Mutating an antibody Fv against bacterial 4a-hydroxytetrahydrobiopterin dehydratase

Target sequence: MDKLTEEQINESMSSLPGWKHESGSIKKVFKTSSYPASMGFVTAIGGYCQKRNHHPDYILMKFKEVEVSFSTHSAGGITENDIEIARDLEKIPI

Starting Fv: VH: QVQLVQSGAEVKKPGASVKVSCKGSGYSFKFGVIHWVRQAPGQRLEWIGEIYNKDGDTKYNQKFKGRVTLTVDISASTAYMELSSLRSEDTAVYYCARFRQLNDYFVFDIWGQGTLVTVSS VL: DVVMTQSPLSLPVTPGEPASISCRSSQSLLDSYDDNYLNWYLQKPGQSPQLLIYGASNRFSGVPDRFSGSGSGTDFTLKISRVEAEDVGVYYCMQVSQRPITFGQGTKVEIK

In silico complex, binder last:
């Protein structure tokens, strides 16, 4: 999977409200209503990532927040895989 | 060089439908998101919905749910907005706009020229 | 829905004088990274809207430095330090924090 250019990233990110692009990764903090909601959301993220065989740089669960970060290490940056998994996560109800 | 060019003005009767086109050029249309916004005479801008060009996924303002359909033809680099069951209060200028990230913020940086739709009995 | 409220709705100005427009949102526009999802647009007579300010305070490319934005959370201000004839039109604040995207009522700036 080929690395996206800066312009391609900027255009693709338009479909990802609240996501940031930093240092070759895309990331977002999701606010949740409770600690169990955070745990449920982390579990759902894991399921989507496993289905696509594309896993995050990290998932950071706090009490009522979950931050995720994606990049494609083998491409040295952001690819369409990163954009599409982020779009999947936006569909998870929280 | 980046531009969005919309189809021409339309006059419709109540109960009819209208389909407005928005052709993009000068950028990678496939990866983009097109939003539709309208402005009735003397009124504020009103968001209609958005479409992700790559897969056709949409989000609509619930105010228009059931009456609006957004589509894209990637090969023609063209987005479409269809509004059905027209009423006189749907008389407005309809804009398409490119939504993009700019320094971690989201903006409409390019707008079409607008398409006047007049609904008269 | 996030309600955006502008004041004043009509703002006649003398050329060379300052102008100030207020925009308030019914909900905070800050994200978890403390960024404000508030933009300002100008619609000149007979034209499409054009971007002036994004993220509450950042001037878009080509926008003169007499335009400045400030504020955070729910209260925002657009200032024009010295109004020029080309600045006439309707100014809108717009939130992109959540869907539906919503705009203020508009502030019509005109030369008196």
């Amino acid at each position: 999977m080929d690395k996206l250019t800066e312009e391609q990233i900027n255009e693709s990110m338009s479909s990802l409200p609240g996501w940031k692009h930093e240092s070759g990764s895309i990331k977002k903090v999701f606010k949740t209503s409770s600690y169990p909601a955070s745990m449920g959301f982390v579990t759902a993220i894991g399921g989507y990532c496993q289905k696509r065989n594309h896993h995050p740089d990290y998932i950071l669960m706090k009490f009522k927040e979950v931050e995720v970060s994606f990049s494609t290490h083998s491409a040295g940056g952001i690819t369409e895989n990163d954009i599409e998994i982020a779009r999947d996560l936006e569909k998870i109800p929280i | 060089q980046v531009q969005l060019v919309q189809s021409g003005a339309e006059v419709k009767k109540p109960g009819a439908s209208v389909k407005v086109s928005c052709k993009g050029s000068g950028y990678s249309f496939k990866f983009g998101v097109i939003h539709w916004v309208r402005q009735a005479p003397g009124q504020r801008l009103e968001w209609i919905g958005e479409i992700y060009n790559k897969d056709g996924d949409t989000k609509y303002n619930q105010k228009f749910k059931g009456r609006v359909t957004l589509t894209v033809d990637i090969s023609a680099s063209t987005a479409y907005m269809e509004l059905s069951s027209l009423r006189s209060e749907d008389t407005a200028v309809y804009y398409c706009a490119r939504f993009r990230q700019l320094n971690d913020y989201f903006v409409f940086d390019i707008w079409g020229q607008g398409t006047l739709v007049t609904v008269s009995s | 829905d996030v309600v955006m409220t502008q004041s004043p709705l009509s703002l006649p100005v003398t050329p060379g004088e300052p102008a100030s427009i207020s925009c308030r949102s019914s909900q905070s526009l800050l994200d978890s990274y403390d960024d404000n999802y508030l933009n300002w647009y100008l619609q000149k007579p007979g034209q499409s809207p054009q971007l002036l300010i994004y993220g509450a305070s950042n001037r878009f490319s080509g926008v003169p430095d007499r335009f400045s934005g400030s504020g955070s959370g729910t209260d925002f201000t657009l200032k024009i330090s010295r109004v020029e004839a080309e600045d006439v039109g309707v100014y809108y604040c717009m939130q992109v924090s959540q869907r539906p995207i919503t705009f203020g009522q508009g502030t019509k700036v005109e030369i008196k």

The site on this bacterial 4a-hydroxytetrahydrobiopterin dehydratase spans a helix running through E7 to S15, a loop from L16 to W19, strands carrying K20, H21, V29 and E67, and a helical face bearing E80, E84 and R87. VH covers the helices and reaches across the loop, while VL sits mainly over the strands. Binder residues are marked VH or VL, and unmarked residues belong to the target. Numbering is sequential along each chain.

All structures and binding changes here are computed predictions, and none has been checked by measurement. Each mutant is made from, and compared with, the best design so far, called the reference, which is initially the starting Fv.

Mutant 1 combines VH D55R, VH R98Q and VL Y33F. In the reference, VH D55 forms a salt bridge with R87 while lying near the like-charged E84, and VH R98 pairs with E11. VL Y33 rests against K20, K27 and V29 and hydrogen-bonds to E67. Is this combination an upgrade?

Result: No, it is predicted to be a large downgrade. The mutant cannot be placed reliably on the target, so its contacts are unknown. Lost charge pairing and the missing tyrosine hydroxyl are plausible causes, but their effects cannot be separated.

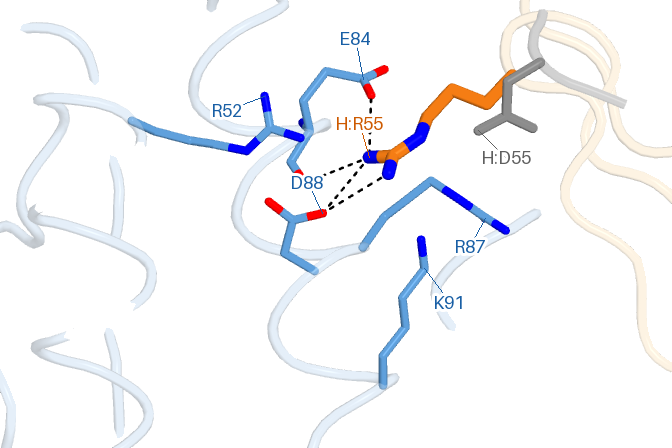
VH D55R near E84, R87, D88 and K91, with the old side chain in gray, the new one in orange and target residues in blue. These views use one predicted model apiece and draw its polar contacts as dashes; the text goes by what most predictions agree on, which may be fewer bonds.

Mutant 2 is VH D104H, in CDR-H3. The aspartate lies against K20, bonds to it through its own backbone, and hydrogen-bonds to the backbone of H21. Does the mutant bind more tightly than the reference?

Result: No, predicted binding is essentially unchanged, and the reference stays. Histidine keeps those contacts and also leans on E22, an addition that seems to bring little net benefit.

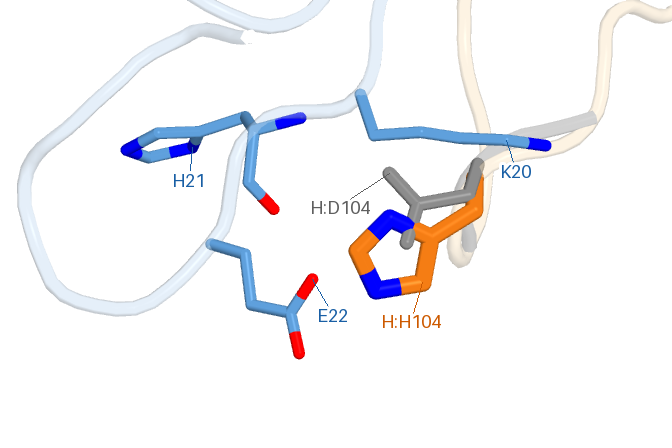
VH D104H beside K20, H21 and E22.

Mutant 3 is VL D35L, which replaces a CDR-L1 aspartate that forms a salt bridge with K20. Should this mutation be avoided?

Result: Yes, predicted binding drops. No dependable model of the complex emerges. Leucine has no charge to offer the lysine, so the loss of that pairing is the likely cost.

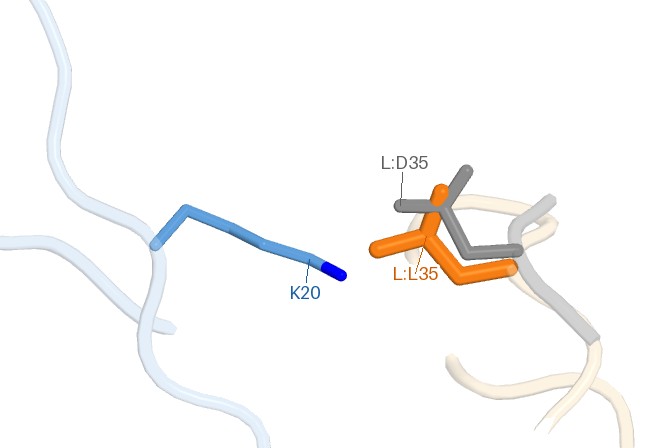
VL D35L near K20, laid onto the earlier design's pose.

Mutant 4 is VH D104N, which puts an amide in place of the acid that contacts K20 and the H21 backbone. Would you expect it to improve, impair or maintain binding?

Result: It likely improves binding by a large margin, and it becomes the reference. Asparagine makes the same contacts, while VH F106 slips off L16, so the contacts do not explain the gain. Removing a negative charge near E22 may help, but histidine does that too without benefit, which suggests that keeping aspartate's size and shape also matters.

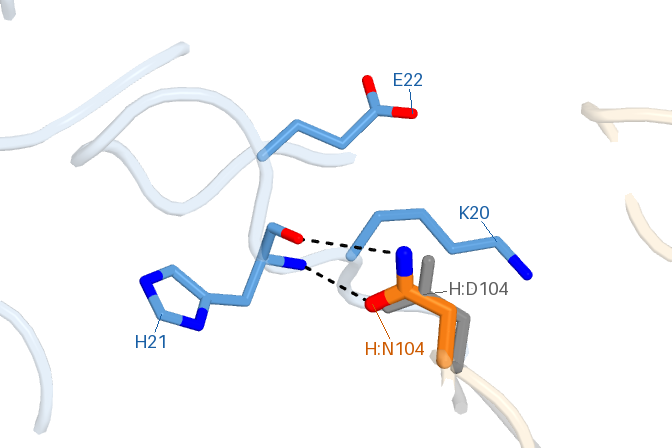
VH D104N beside K20, H21 and E22.

Mutant 5 is VH V33T, in CDR-H1, where valine sits against the helix residues S14 and S15. Is it an upgrade?

Result: Yes, it is a predicted upgrade and is carried forward. Threonine keeps the packing and hydrogen-bonds to S14 through both side chain and backbone. Elsewhere, VH R98 settles against E11 and VH F106 regains L16. Threonine probably suits this spot because it offers the serines a polar partner while keeping valine's compact, branched shape.

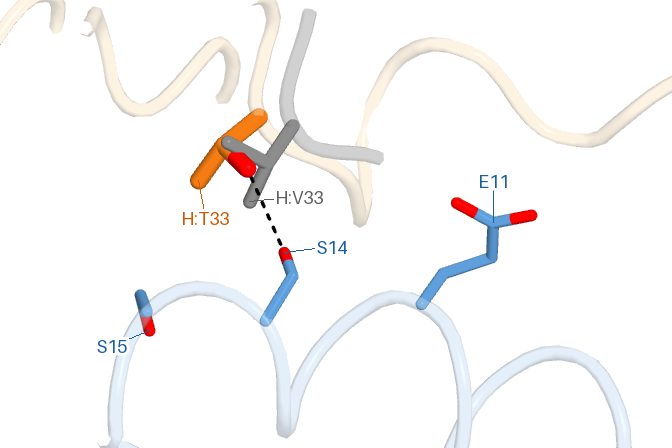
VH V33T with E11, S14 and S15.

Mutant 6 is VH Q101S, in CDR-H3. The glutamine touches N10 and M13, hydrogen-bonds to the W19 backbone, and shares a backbone-to-backbone bond with N10. Does the serine version bind more tightly?

Result: No, computed binding is about the same, so glutamine stays. Serine holds on to N10 but gives up M13 and W19, suggesting that the longer side chain's reach adds little.

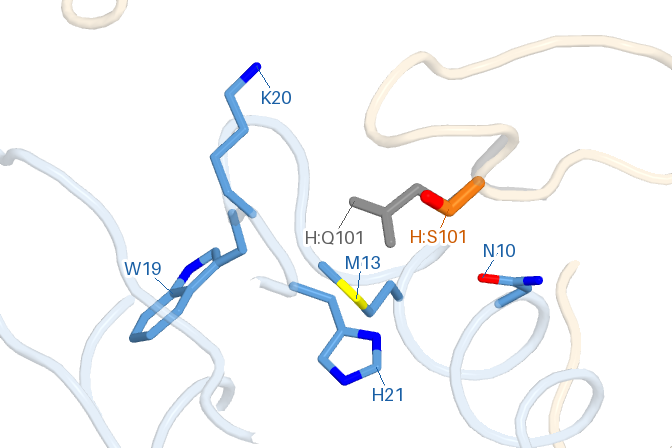
VH Q101S with N10, M13 and W19.

Mutant 7 is VH R100Q. This CDR-H3 arginine forms a salt bridge with E7 and lies against N10. Should the mutation be avoided?

Result: Not necessarily; it is predicted to be neutral, and the reference is unchanged. Glutamine contacts N10 and E11, while VH R98 loses its packing against E11. The missing bridge to E7 may be worth little, as is common for charge pairs open to water.

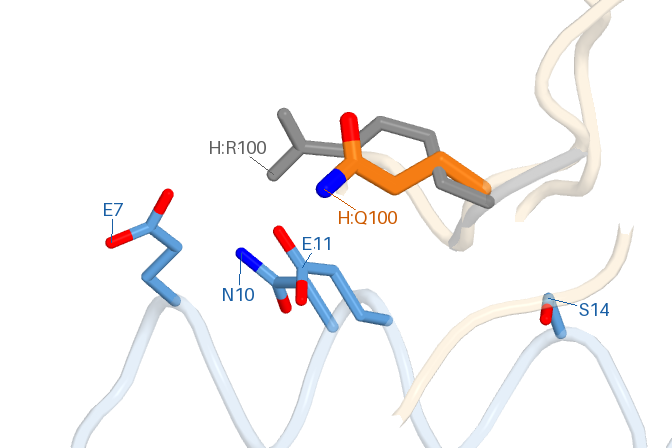
VH R100Q with E7, N10 and E11.

Mutant 8 combines VH K30R and VH F31L in CDR-H1 with VL I101Y in CDR-L3. VH K30 only grazes E80. VH F31 lies against L4, Q8 and E80 and shares a backbone hydrogen bond with S12, and VL I101 has no lasting target contact. Is the set likely to improve, impair or maintain binding?

Result: It is predicted to improve binding, and all three mutations enter the reference. VH R30 forms a salt bridge with E80, VH L31 fits against Q8, E11 and E80, and VL Y101 brushes P17. Meanwhile S14 loses its bond to the VH F99 backbone and its contact with VH F106. The new salt bridge is a plausible source of the gain, but no mutation is tested alone.

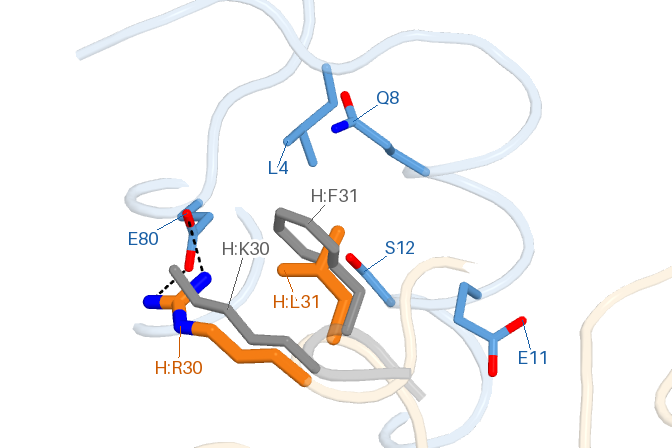
VH F31L and VH K30R with L4, Q8, E11, S12 and E80.

Mutant 9 is VH L31I, which moves the branch point of the side chain touching Q8, E11 and E80. Is it an upgrade?

Result: No, the prediction is more of a sidegrade, and leucine stays. Isoleucine keeps Q8 and E11 and trades E80 for S12. This patch appears to accept either aliphatic shape.

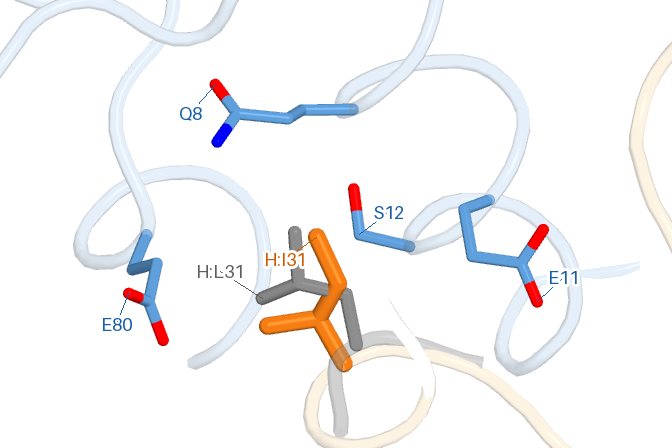
VH L31I with Q8, E11, S12 and E80.

Mutant 10 is VH D57E, which lengthens a CDR-H2 acid paired with R87. Does it bind more tightly than the reference?

Result: No, modelled binding is essentially unchanged, and aspartate is retained. Glutamate keeps the bridge to R87 and also reaches K91. The cost of ordering a more flexible side chain may cancel the added attraction.

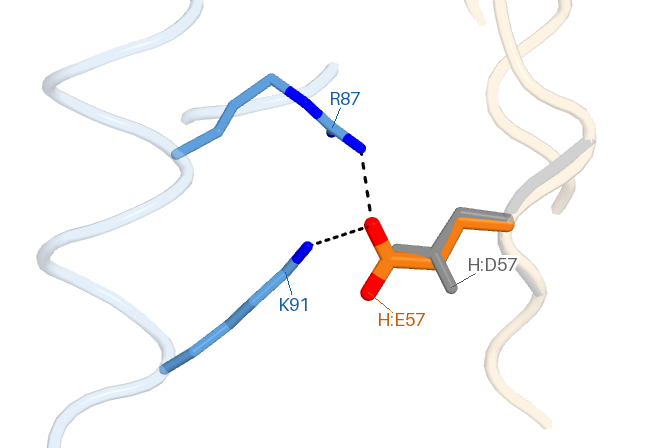
VH D57E with R87 and K91.

Mutant 11 is VH F106Y, which adds a hydroxyl to the CDR-H3 ring resting on M13, L16 and P17. Should it be avoided?

Result: Not necessarily; the computed effect is neutral, so phenylalanine stays. Tyrosine preserves the packing and hydrogen-bonds to the backbones of L16 and W19. Those bonds may only repay the cost of stripping water from the polar groups.

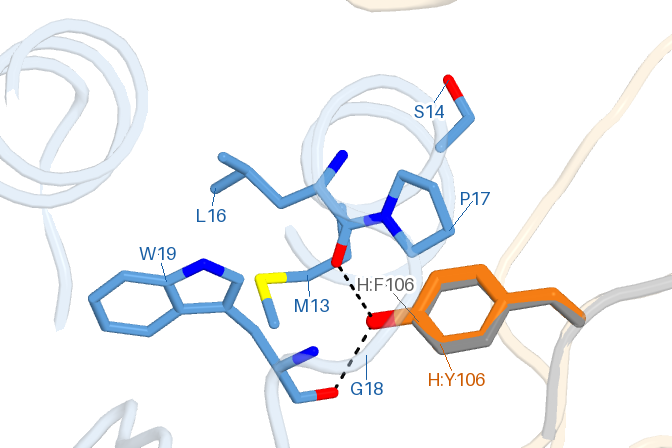
VH F106Y with M13, L16, P17 and W19.

Mutant 12 combines VH S28H, VH L31Y and VH R98Y. VH S28 skims Q8 and E11, VH L31 contacts Q8, E11 and E80, and VH R98 forms salt bridges with E7 and E11. Would you expect binding to improve, weaken or hold?

Result: It likely weakens greatly, and the set is dropped. VH H28 remains marginal, VH Y31 hydrogen-bonds to E80, and VH Y98 hydrogen-bonds to E11. Contacts of VH Y27 with E11 and VH T33 with S15 disappear, as does the bond from VH Y52 to E84. Removing a positive charge from beside the acidic helix is a reasonable suspect, though the added bulk in CDR-H1 could contribute.

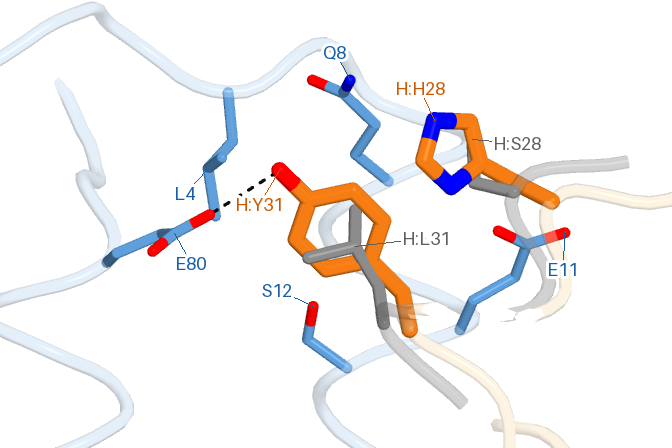
VH L31Y and VH S28H with Q8, E11 and E80.

Mutant 13 is VH T33H. The threonine hydrogen-bonds to S14 and nestles against S14 and S15. Is histidine an upgrade?

Result: No, it is a large predicted downgrade, and threonine stays. Histidine bonds to S14, S15 and the E11 backbone and also touches S12. Its neighbours gain contacts with S12 and S14, but VH L31 leaves E11, VH Y52 leaves S15 and VH F106 leaves M13. The ring is probably too large, disturbing the surrounding fit by more than its hydrogen bonds can repay.

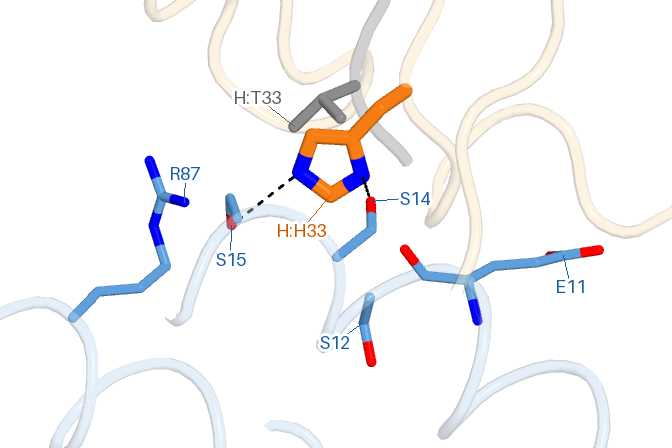
VH T33H with E11, S12, S14 and S15.

Mutant 14 is VL V96T, at a CDR-L3 position with no persistent target contact. Does it bind more tightly than the reference?

Result: No, predicted binding is about the same, and valine stays. Threonine does not engage the target either, which probably explains why this similarly shaped replacement matters so little.

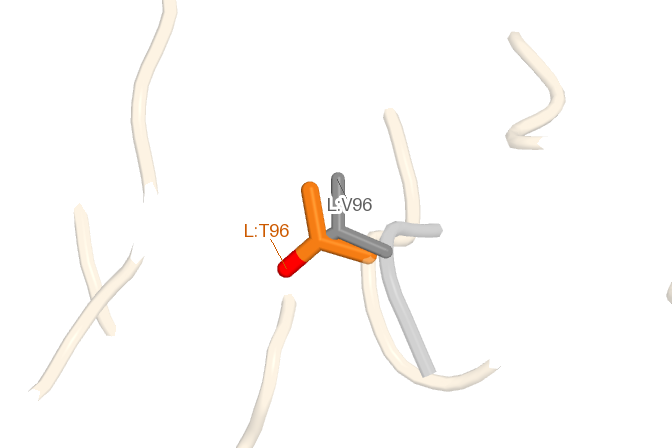
VL V96T, with no target residue near enough to be drawn.

Mutant 15 combines VH L31H, VH K54F and VH F99Y. VH L31 touches Q8, E11 and E80, VH K54 in CDR-H2 forms salt bridges with E80 and E84, and VH F99 in CDR-H3 rests on S14. Should this set be avoided?

Result: Yes, computed binding drops sharply. VH H31 hydrogen-bonds to E80 and the S12 backbone, and VH Y99 still rests on S14, but VH F54 scarcely reaches E80. VH Y52 also loses its bond to E84. Depriving the glutamates of their lysine partner is the most plausible cause, although the other mutations may share the blame.

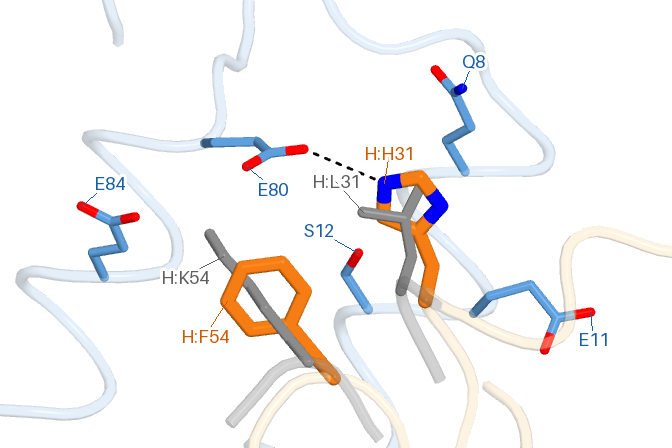
VH L31H and VH K54F with Q8, S12, E80 and E84.

Mutant 16 combines VH T33V, VH R98Y and VH N104V. In the reference, these positions respectively hydrogen-bond to S14, pair with E7 and E11, and bond to the H21 backbone beside K20. Is the set likely to improve, impair or maintain binding?

Result: It is expected to impair binding severely, and the reference stands. The valines still touch the target but lack the bonds to S14 and H21, and VH Y98 makes only glancing contact with E11. Mutant 5 already favors threonine over valine at VH 33, and the other lost polar contacts probably deepen the drop.

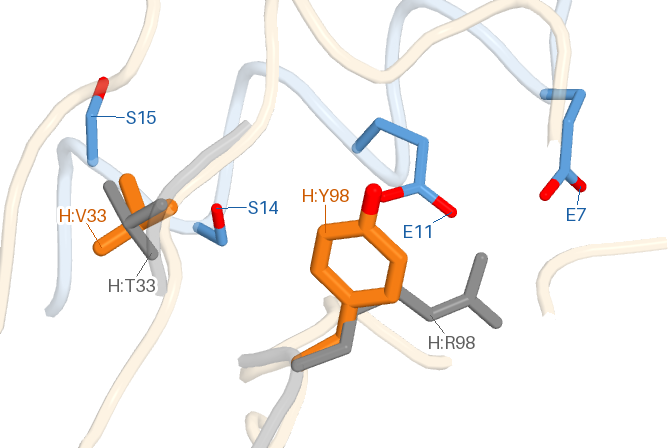
VH T33V and VH R98Y with E7, E11, S14 and S15.

Mutant 17 combines VH L31F, VH Q101M and VL S32T. VH L31 contacts Q8, E11 and E80, VH Q101 contacts N10, M13 and the W19 backbone, and VL S32 in CDR-L1 touches V29. Is this an upgrade?

Result: No, it is a predicted sidegrade and is not kept. VH F31 exchanges E11 for L4, VH M101 loses the W19 bond but reaches H21, and VL T32 adds contact with the target's K31. These positions seem tolerant, though opposing effects could be cancelling.

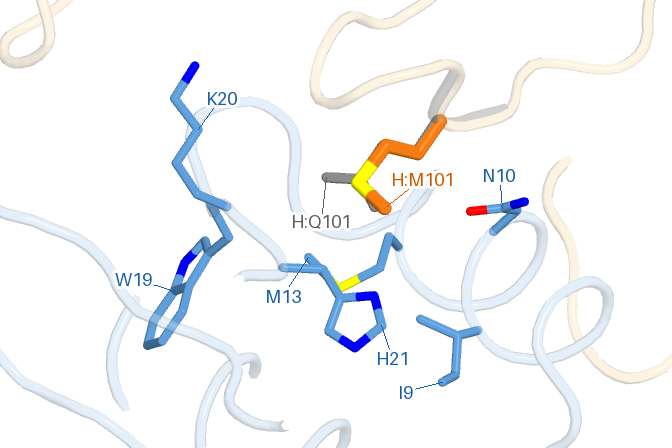
VH Q101M with N10, M13, W19 and H21.

Mutant 18 combines VH T33N, VH Y52W and VH F106I. VH T33 bonds to S14 and touches S15. VH Y52 in CDR-H2 lies against S15 and R87 and hydrogen-bonds to E84, and VH F106 covers M13, L16 and P17. Does this mutant bind more tightly than the reference?

Result: No, predicted binding is far weaker. VH N33 still bonds to S14 but loses S15, VH W52 keeps its packing without the E84 bond, and VH I106 only grazes M13 and S14. A poorer fit along the helix and loop is the likely reason, with no single mutation isolated.

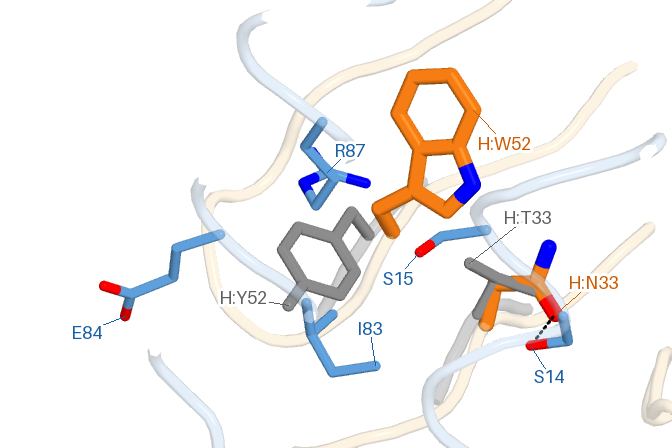
VH Y52W and VH T33N with S14, S15, E84 and R87.

The best design overall is mutant 8, which is predicted to bind far better than the starting Fv and has a confidently modelled interface. It carries VH K30R, VH F31L, VH V33T, VH D104N and VL I101Y.

Final Fv: VH: QVQLVQSGAEVKKPGASVKVSCKGSGYSFRLGTIHWVRQAPGQRLEWIGEIYNKDGDTKYNQKFKGRVTLTVDISASTAYMELSSLRSEDTAVYYCARFRQLNNYFVFDIWGQGTLVTVSS VL: DVVMTQSPLSLPVTPGEPASISCRSSQSLLDSYDDNYLNWYLQKPGQSPQLLIYGASNRFSGVPDRFSGSGSGTDFTLKISRVEAEDVGVYYCMQVSQRPYTFGQGTKVEIK

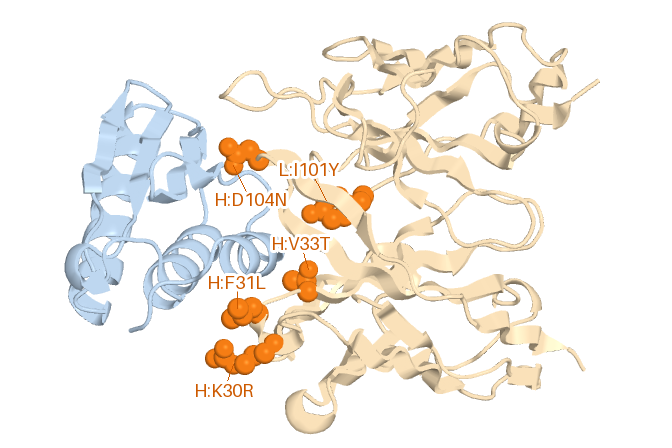
The whole final complex, with the target in pale blue, the binder in pale orange and the side chains that differ from the start as orange spheres.

The predictions favor compact polar side chains at two positions tested by single mutations: asparagine at VH 104, beside K20 and H21, and threonine at VH 33, against S14 and S15. Histidine matches neither, despite touching more of the target.

They also favor complementary charges around the site. K20 is met by VL D31 and VL D35, and R87 by VH D55 and VH D57. VH R98 faces E7 and E11, VH K54 faces E80 and E84, and VH R30 joins it at E80. Among these charges, only that of VL D35 is removed alone, so the case for the others rests on combined mutants or modelled contacts. With similar caution, the predictions favor tyrosine at VH 52 and VL 33, and an aromatic ring at VH 106 over M13, L16 and P17.

There appears to be room for variation at VH 31, VH 100, VH 101, VL 32 and VL 96, and extra hydrogen bonds or salt bridges do not by themselves raise predicted affinity. The changes the predictions disfavor are bulk at VH 33, a hydrophobic residue in place of VL D35, and combinations that strip the charge from VH K54 or VH R98 or the ring from VH F106.